# A minibinder on the helical face of an actinomycete membrane protein

The binder covers a largely hydrophobic, helical surface of an integral membrane protein from Actinomycetes. Small alanines lie among aromatic and leucine side chains, with charged residues at the margins. The 65-residue minibinder lays its first helix along this face, while its N-terminal loop and the start of its second helix reach opposite edges.

Target sequence: MTAGVVAAVRRRLGRRGAYLLLTGVTWLLYGIGTVLDPREGTARAAVVLRAAAPLQTWGWVWVAGGVLAILAAWSRCPARRTWGFAAAFAPPALWALAFGWAWVDGQWPQAWTGAVVWAGAALKVAIVATWRPDLEKIELPPLESGGRGG

Starting binder: SFWDEVDEDGMSLRERLRPFAVVFYGILDFIVKMLEKRVDDDNKFLQLTRELRKFVRDFLDFLDN

All structures and effects described here come from computational prediction, and none is measured. Substitutions are always in the binder, and each variant is compared with the parent sequence, the best design up to that point.

## The first helix and its flanks

Val6→Pro + Met34→Ser is predicted to be advantageous. Pro6 grazes target Arg132, where valine had no steady contact, and Ser34 keeps methionine's contact with target Ala52. Proline may stiffen the loop, although the two effects cannot be separated. Both substitutions enter the parent sequence.

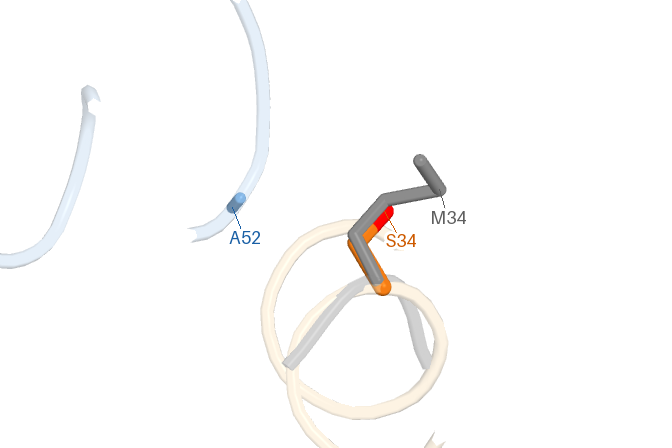
Met34→Ser beside target Ala52, with the old side chain in gray, the new one in orange and target residues in blue. Dashes in these pictures mark polar contacts in a single prediction; the text goes by what most predictions agree on, which may be fewer bonds.

Pro19→Ile + Lys44→Arg is predicted to be severely damaging. In the parent, Pro19 rests on target Thr82 and Trp83, and Lys44 forms a salt bridge with target Asp105. The variant cannot be placed reliably, so the cause is uncertain.

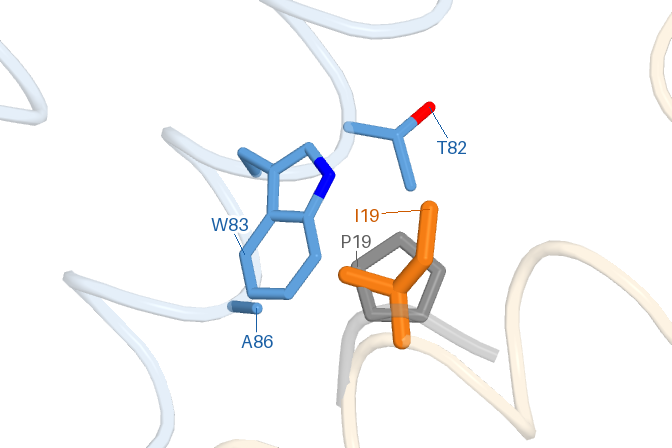
Pro19→Ile with target Thr82, Trp83 and Ala86.

For Leu48→Glu, the predicted effect is strongly damaging, leaving no dependable model of the complex. Leu48, in the second helix, has no steady target contact, so a charge here may instead disturb the binder's own hydrophobic packing.

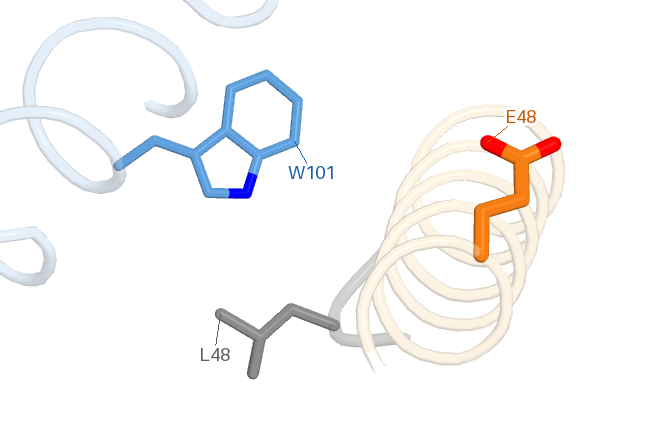
Leu48→Glu near target Trp101, with the variant laid onto the parent's pose.

Phe20→Val is predicted to be advantageous. Phenylalanine spans target Phe85, Ala86, Phe89, Ala126 and Ala129, whereas valine keeps only Ala86 and Phe89. Binder Glu8 gains a salt bridge to target Arg132, and binder Asp7 and Asp9 reach target Pro133, though Asp9 loses its salt bridge to target Arg16. The smaller side chain plausibly lets the helix and loop settle differently. Val20 is carried forward.

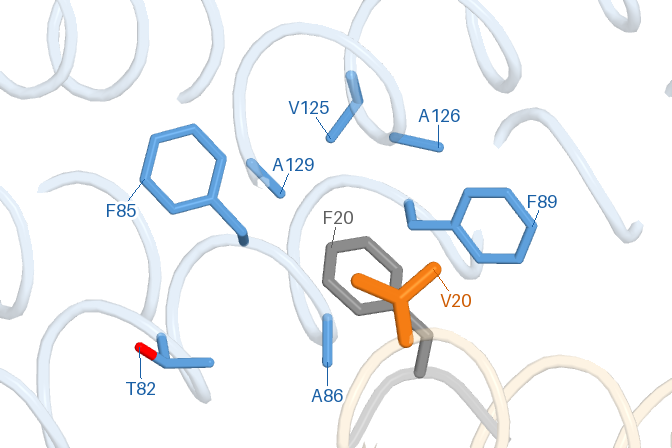
Phe20→Val among target Phe85, Ala86, Phe89, Ala126 and Ala129.

Glu15→Asn + Pro19→Ile is predicted to be highly damaging, with no trustworthy binding pose. Glu15 only brushes target Thr82 in the parent. Since both variants containing Ile19 fare badly, suspicion falls on losing proline, which may shape the helix against target Trp83.

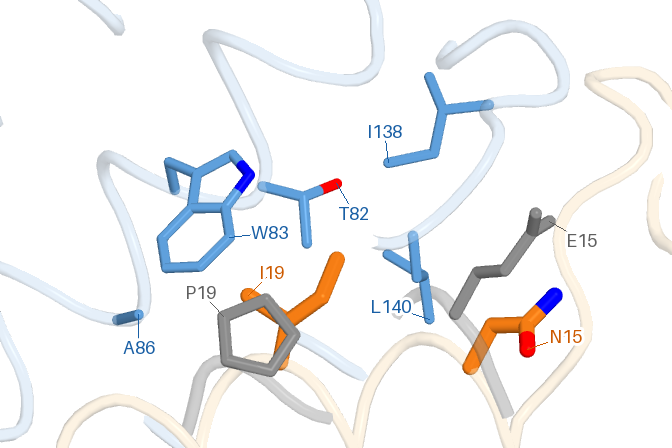
Glu15→Asn + Pro19→Ile near target Thr82, Trp83 and Ala86.

Met11→Glu + Ser34→Met is predicted to be strongly advantageous. Glu11 keeps the loop against target Pro78 and adds a hydrogen bond to target Thr82, whose hydroxyl suits a carboxylate partner. Ser34 by now only skims target Val48, while the restored methionine covers target Ala51 and Ala52. Binder Glu5 also pairs with target Arg132. Either substitution could supply the gain, and both join the parent sequence.

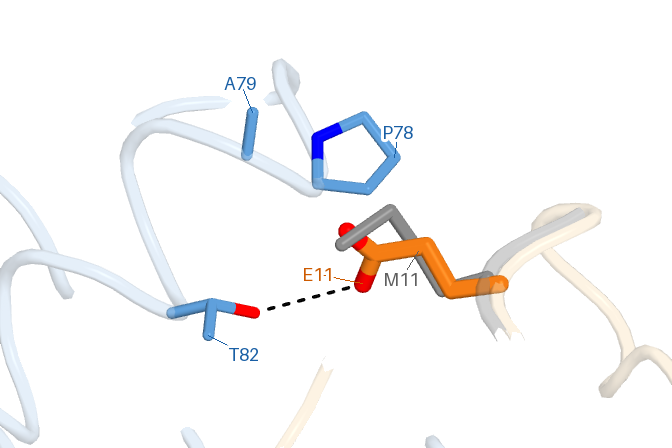
Met11→Glu with target Pro78, Ala79 and Thr82.

## The turn between the helices and the loop-side edge

Arg38→Ser + Phe45→Trp is predicted to be damaging. Serine gives up arginine's packing and backbone hydrogen bond at target Ala51, presumably being too short. Trp45 covers the same target Leu97, Gly100, Trp101 and Val104 as phenylalanine, but the backbone hydrogen bond to target Asp105 disappears. Both positions therefore lose something.

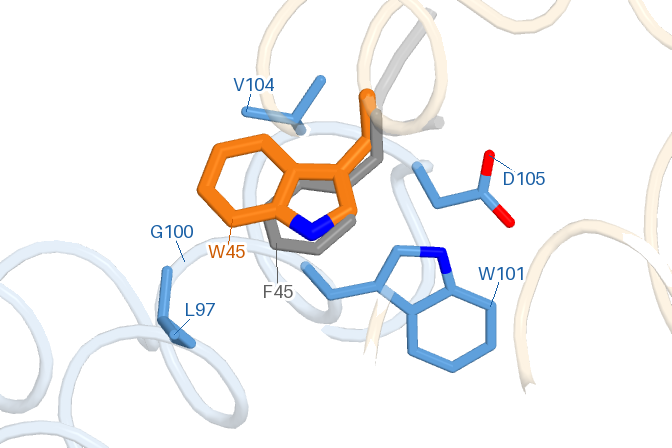
Phe45→Trp against target Leu97, Gly100, Trp101, Val104 and Asp105.

On its own, Lys44→Gly is predicted to be severely damaging. Lys44 now makes only glancing contact with target Val104 and Asp105, too little to explain the effect directly. Glycine may loosen the start of the second helix or forfeit a useful nearby charge. Binder Phe45 loses target Leu97, and distant binder Val20 loses target Phe85, suggesting a wider shift.

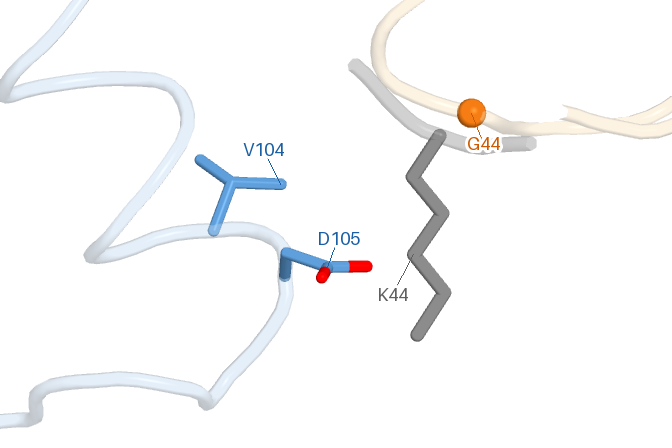
Lys44→Gly beside target Val104 and Asp105.

The prediction for Glu8→Arg + Phe45→Glu is strongly damaging. Arg8 cannot maintain the salt bridge with target Arg132 and merely grazes target Ile138. Glu45 abandons target Leu97, Gly100 and Val104 and brings a negative charge close to target Asp105. Both changes oppose the local chemistry, and their shares are unknown.

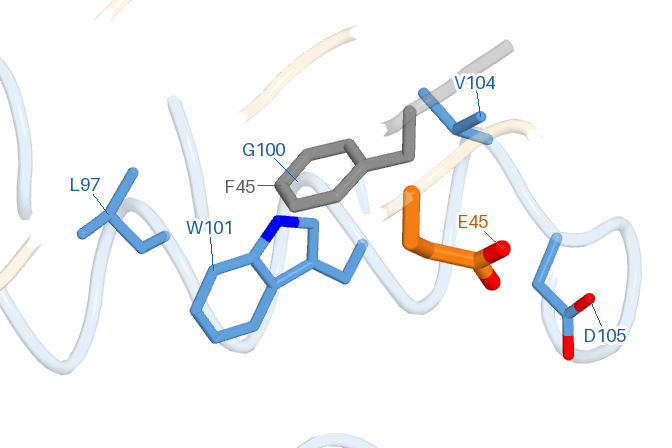
Phe45→Glu with target Leu97, Gly100, Trp101, Val104 and Asp105.

Arg16→Ile + Lys44→His is predicted to be highly damaging, and its position on the target is unresolved. Binder Arg16 lies against target Thr130 and Trp131 and hydrogen-bonds to their backbone, which isoleucine's side chain cannot do. Position 44 is already sensitive, however, so histidine could also be responsible.

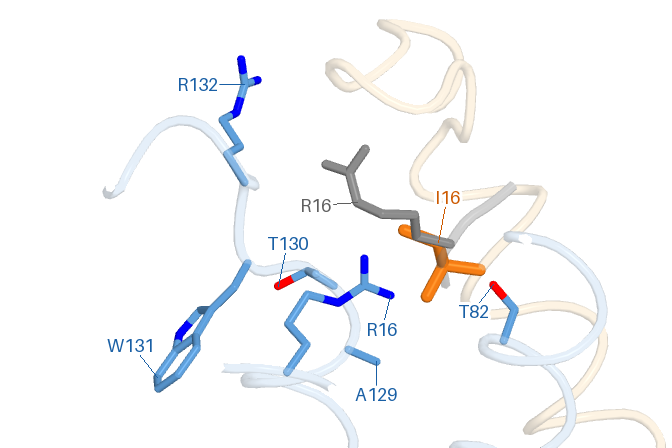
Binder Arg16→Ile near target Ala129, Thr130, Trp131 and Arg132.

## Along the rim of the helical face

Phe30→Leu is predicted to be tolerated, with essentially no change, and the parent stays. Leucine still meets target Trp58, while binder Met34 shifts from target Ala52 to Leu49. Hydrophobic contact without an aromatic ring appears sufficient here.

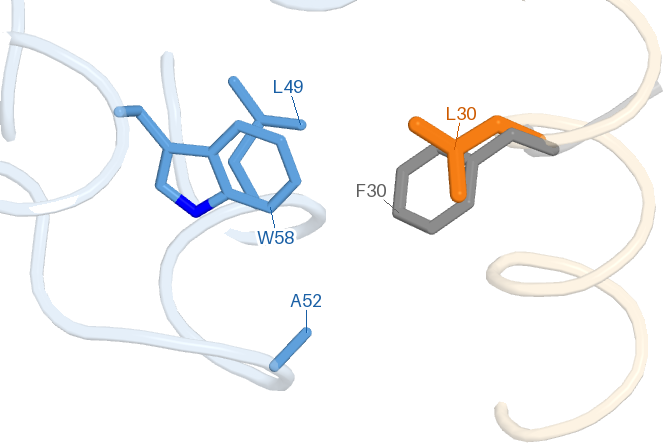
Phe30→Leu with target Leu49, Ala52 and Trp58.

Asn43→Gln is predicted to be neutral and is not retained. The longer amide still touches target Asp105 but loses asparagine's hydrogen bond to it. The salt bridge from binder Glu5 to target Arg132 also lapses, suggesting that neither bond is essential.

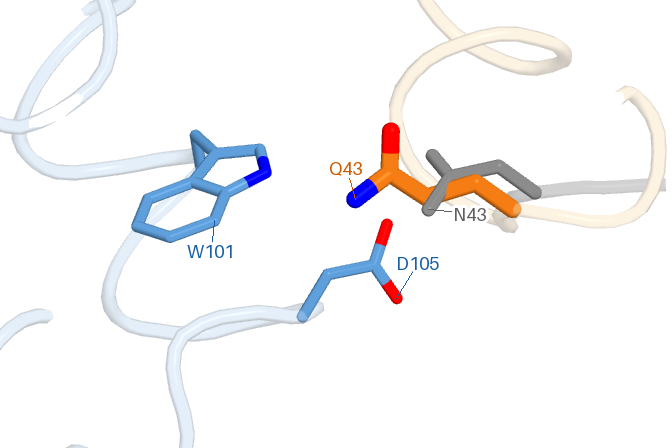
Asn43→Gln beside target Trp101 and Asp105.

Glu8→Asp + Val23→Leu is predicted to be severely damaging, conservative though both changes are. The shorter Asp8 loses target Arg132 and sits near the like-charged target Asp134. Leu23 keeps target Ala86 but loses Ala90, perhaps fitting this shallow surface less well than valine. Neither effect is isolated.

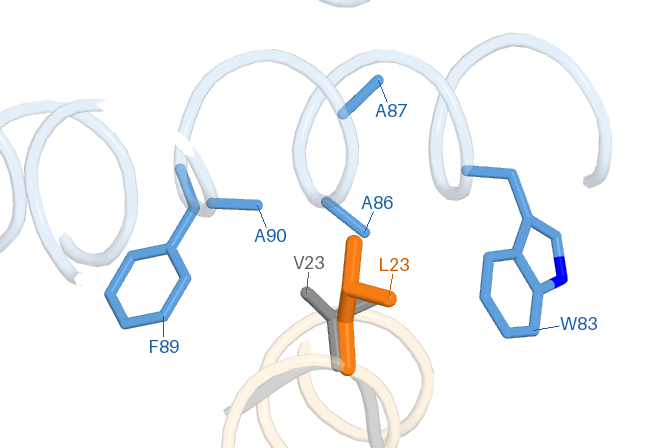
Val23→Leu with target Trp83, Ala86, Phe89 and Ala90.

With Pro19→Trp + Arg38→Phe, the predicted effect is strongly damaging, and no convincing complex emerges. Tryptophan may crowd target Thr82 and Trp83, and phenylalanine cannot reproduce arginine's hydrogen bond to target Ala51. Every replacement of Pro19 has fared badly, though always alongside another substitution.

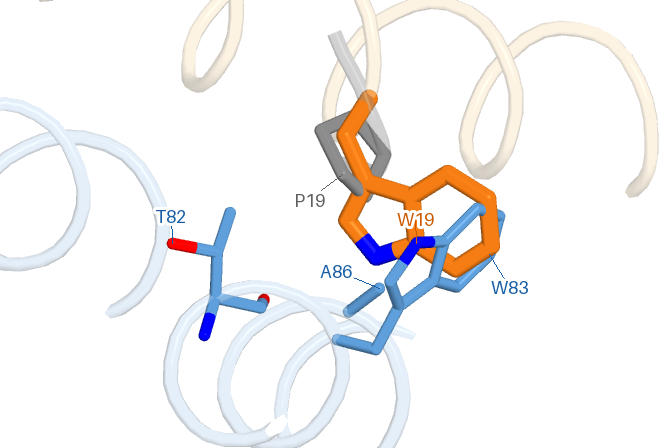
Pro19→Trp near target Thr82, Trp83 and Ala86, with the variant laid onto the parent's pose.

## The central patch and the N-terminal loop

Phe24→Ile + Lys44→Ala is predicted to be highly damaging. Ile24 preserves the contact with target Phe89, while Ala44 has no steady partner. As with Gly44, binder Val20 loses target Phe85 and binder Phe45 loses target Leu97. The repeated pattern implicates the missing lysine, beyond any flexibility peculiar to glycine.

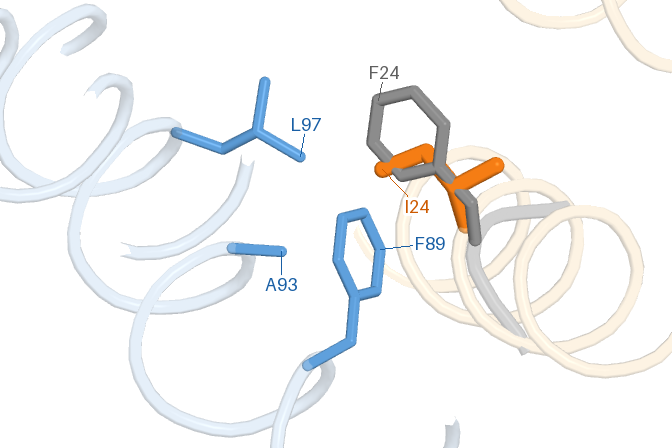
Phe24→Ile with target Phe89, Ala93 and Leu97.

Asp7→Tyr + Phe24→Leu is predicted to be tolerated, without gain, so the parent is unchanged. Leu24 still meets target Phe89. Tyr7 keeps target Arg132 and Pro133 and adds a hydrogen bond to the backbone of target Thr130. Binder Arg16 moves its own bond from Thr130 to target Ala129 and approaches the like-charged target Arg16, so gains and losses may cancel.

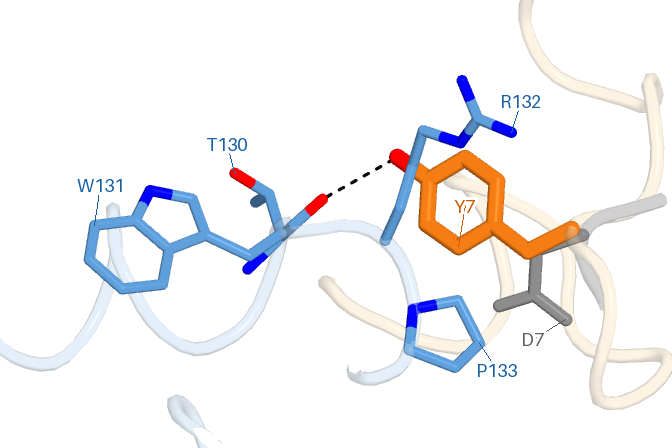
Asp7→Tyr with target Thr130, Trp131, Arg132 and Pro133.

Asp9→Phe + Val39→Leu is predicted to be strongly damaging. Phe9 retains target Pro78 and Pro133, and Leu39 makes fuller contact with target Trp101, so local packing does not explain the result. Binder Glu11 loses its hydrogen bond to target Thr82, and binder Arg16 no longer rests on target Thr130, which suggests a displaced loop.

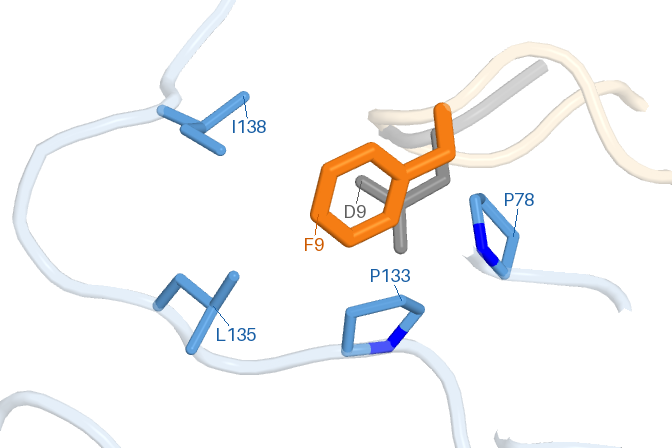
Asp9→Phe among target Pro78, Pro133, Leu135 and Ile138.

## The resulting interface

The best design carries Val6→Pro + Met11→Glu + Phe20→Val, with position 34 back at methionine. It is predicted to be far superior to the starting binder, and its interface is modelled with confidence.

Final binder: SFWDEPDEDGESLRERLRPVAVVFYGILDFIVKMLEKRVDDDNKFLQLTRELRKFVRDFLDFLDN

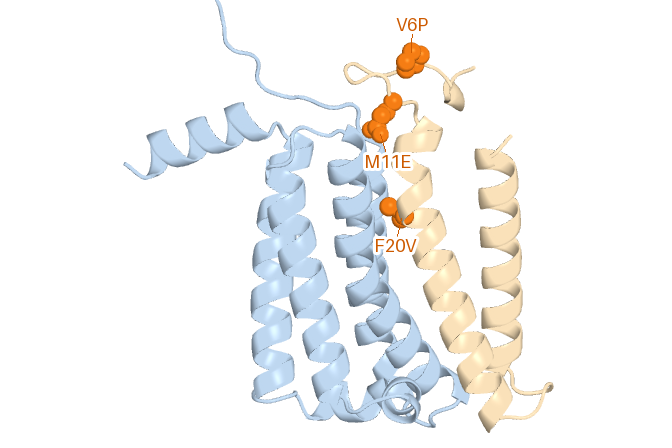
The final complex, with the target in pale blue, the binder in pale orange and side chains that differ from the start as orange spheres.

The predictions favor a hydrophobic first helix with modest side chains at its center. Binder Val20 and Val23 sit over target Ala86, between Phe85, Phe89 and Ala90, and valine is preferred to phenylalanine at 20. Binder Ile27, Leu28 and Met34 extend the nonpolar strip, and leucine appears acceptable at 24 and 30. Pro19 is best kept against target Thr82 and Trp83, and Phe45 against the patch around target Trp101.

At the edges, the predictions favor polar groups with sufficient reach: binder Glu8 toward target Arg132, Glu11 toward target Thr82, and arginines at 16 and 38 toward the target backbone. Much of this evidence comes from paired substitutions and remains provisional. The clearest changes to avoid are glycine in place of Lys44 and a negative charge at Leu48, although neither position makes much direct contact. An acid at 45, a shorter or positive residue at 8, and extra bulk at 9, 23 or 39 also occur only in variants predicted to be strongly damaging.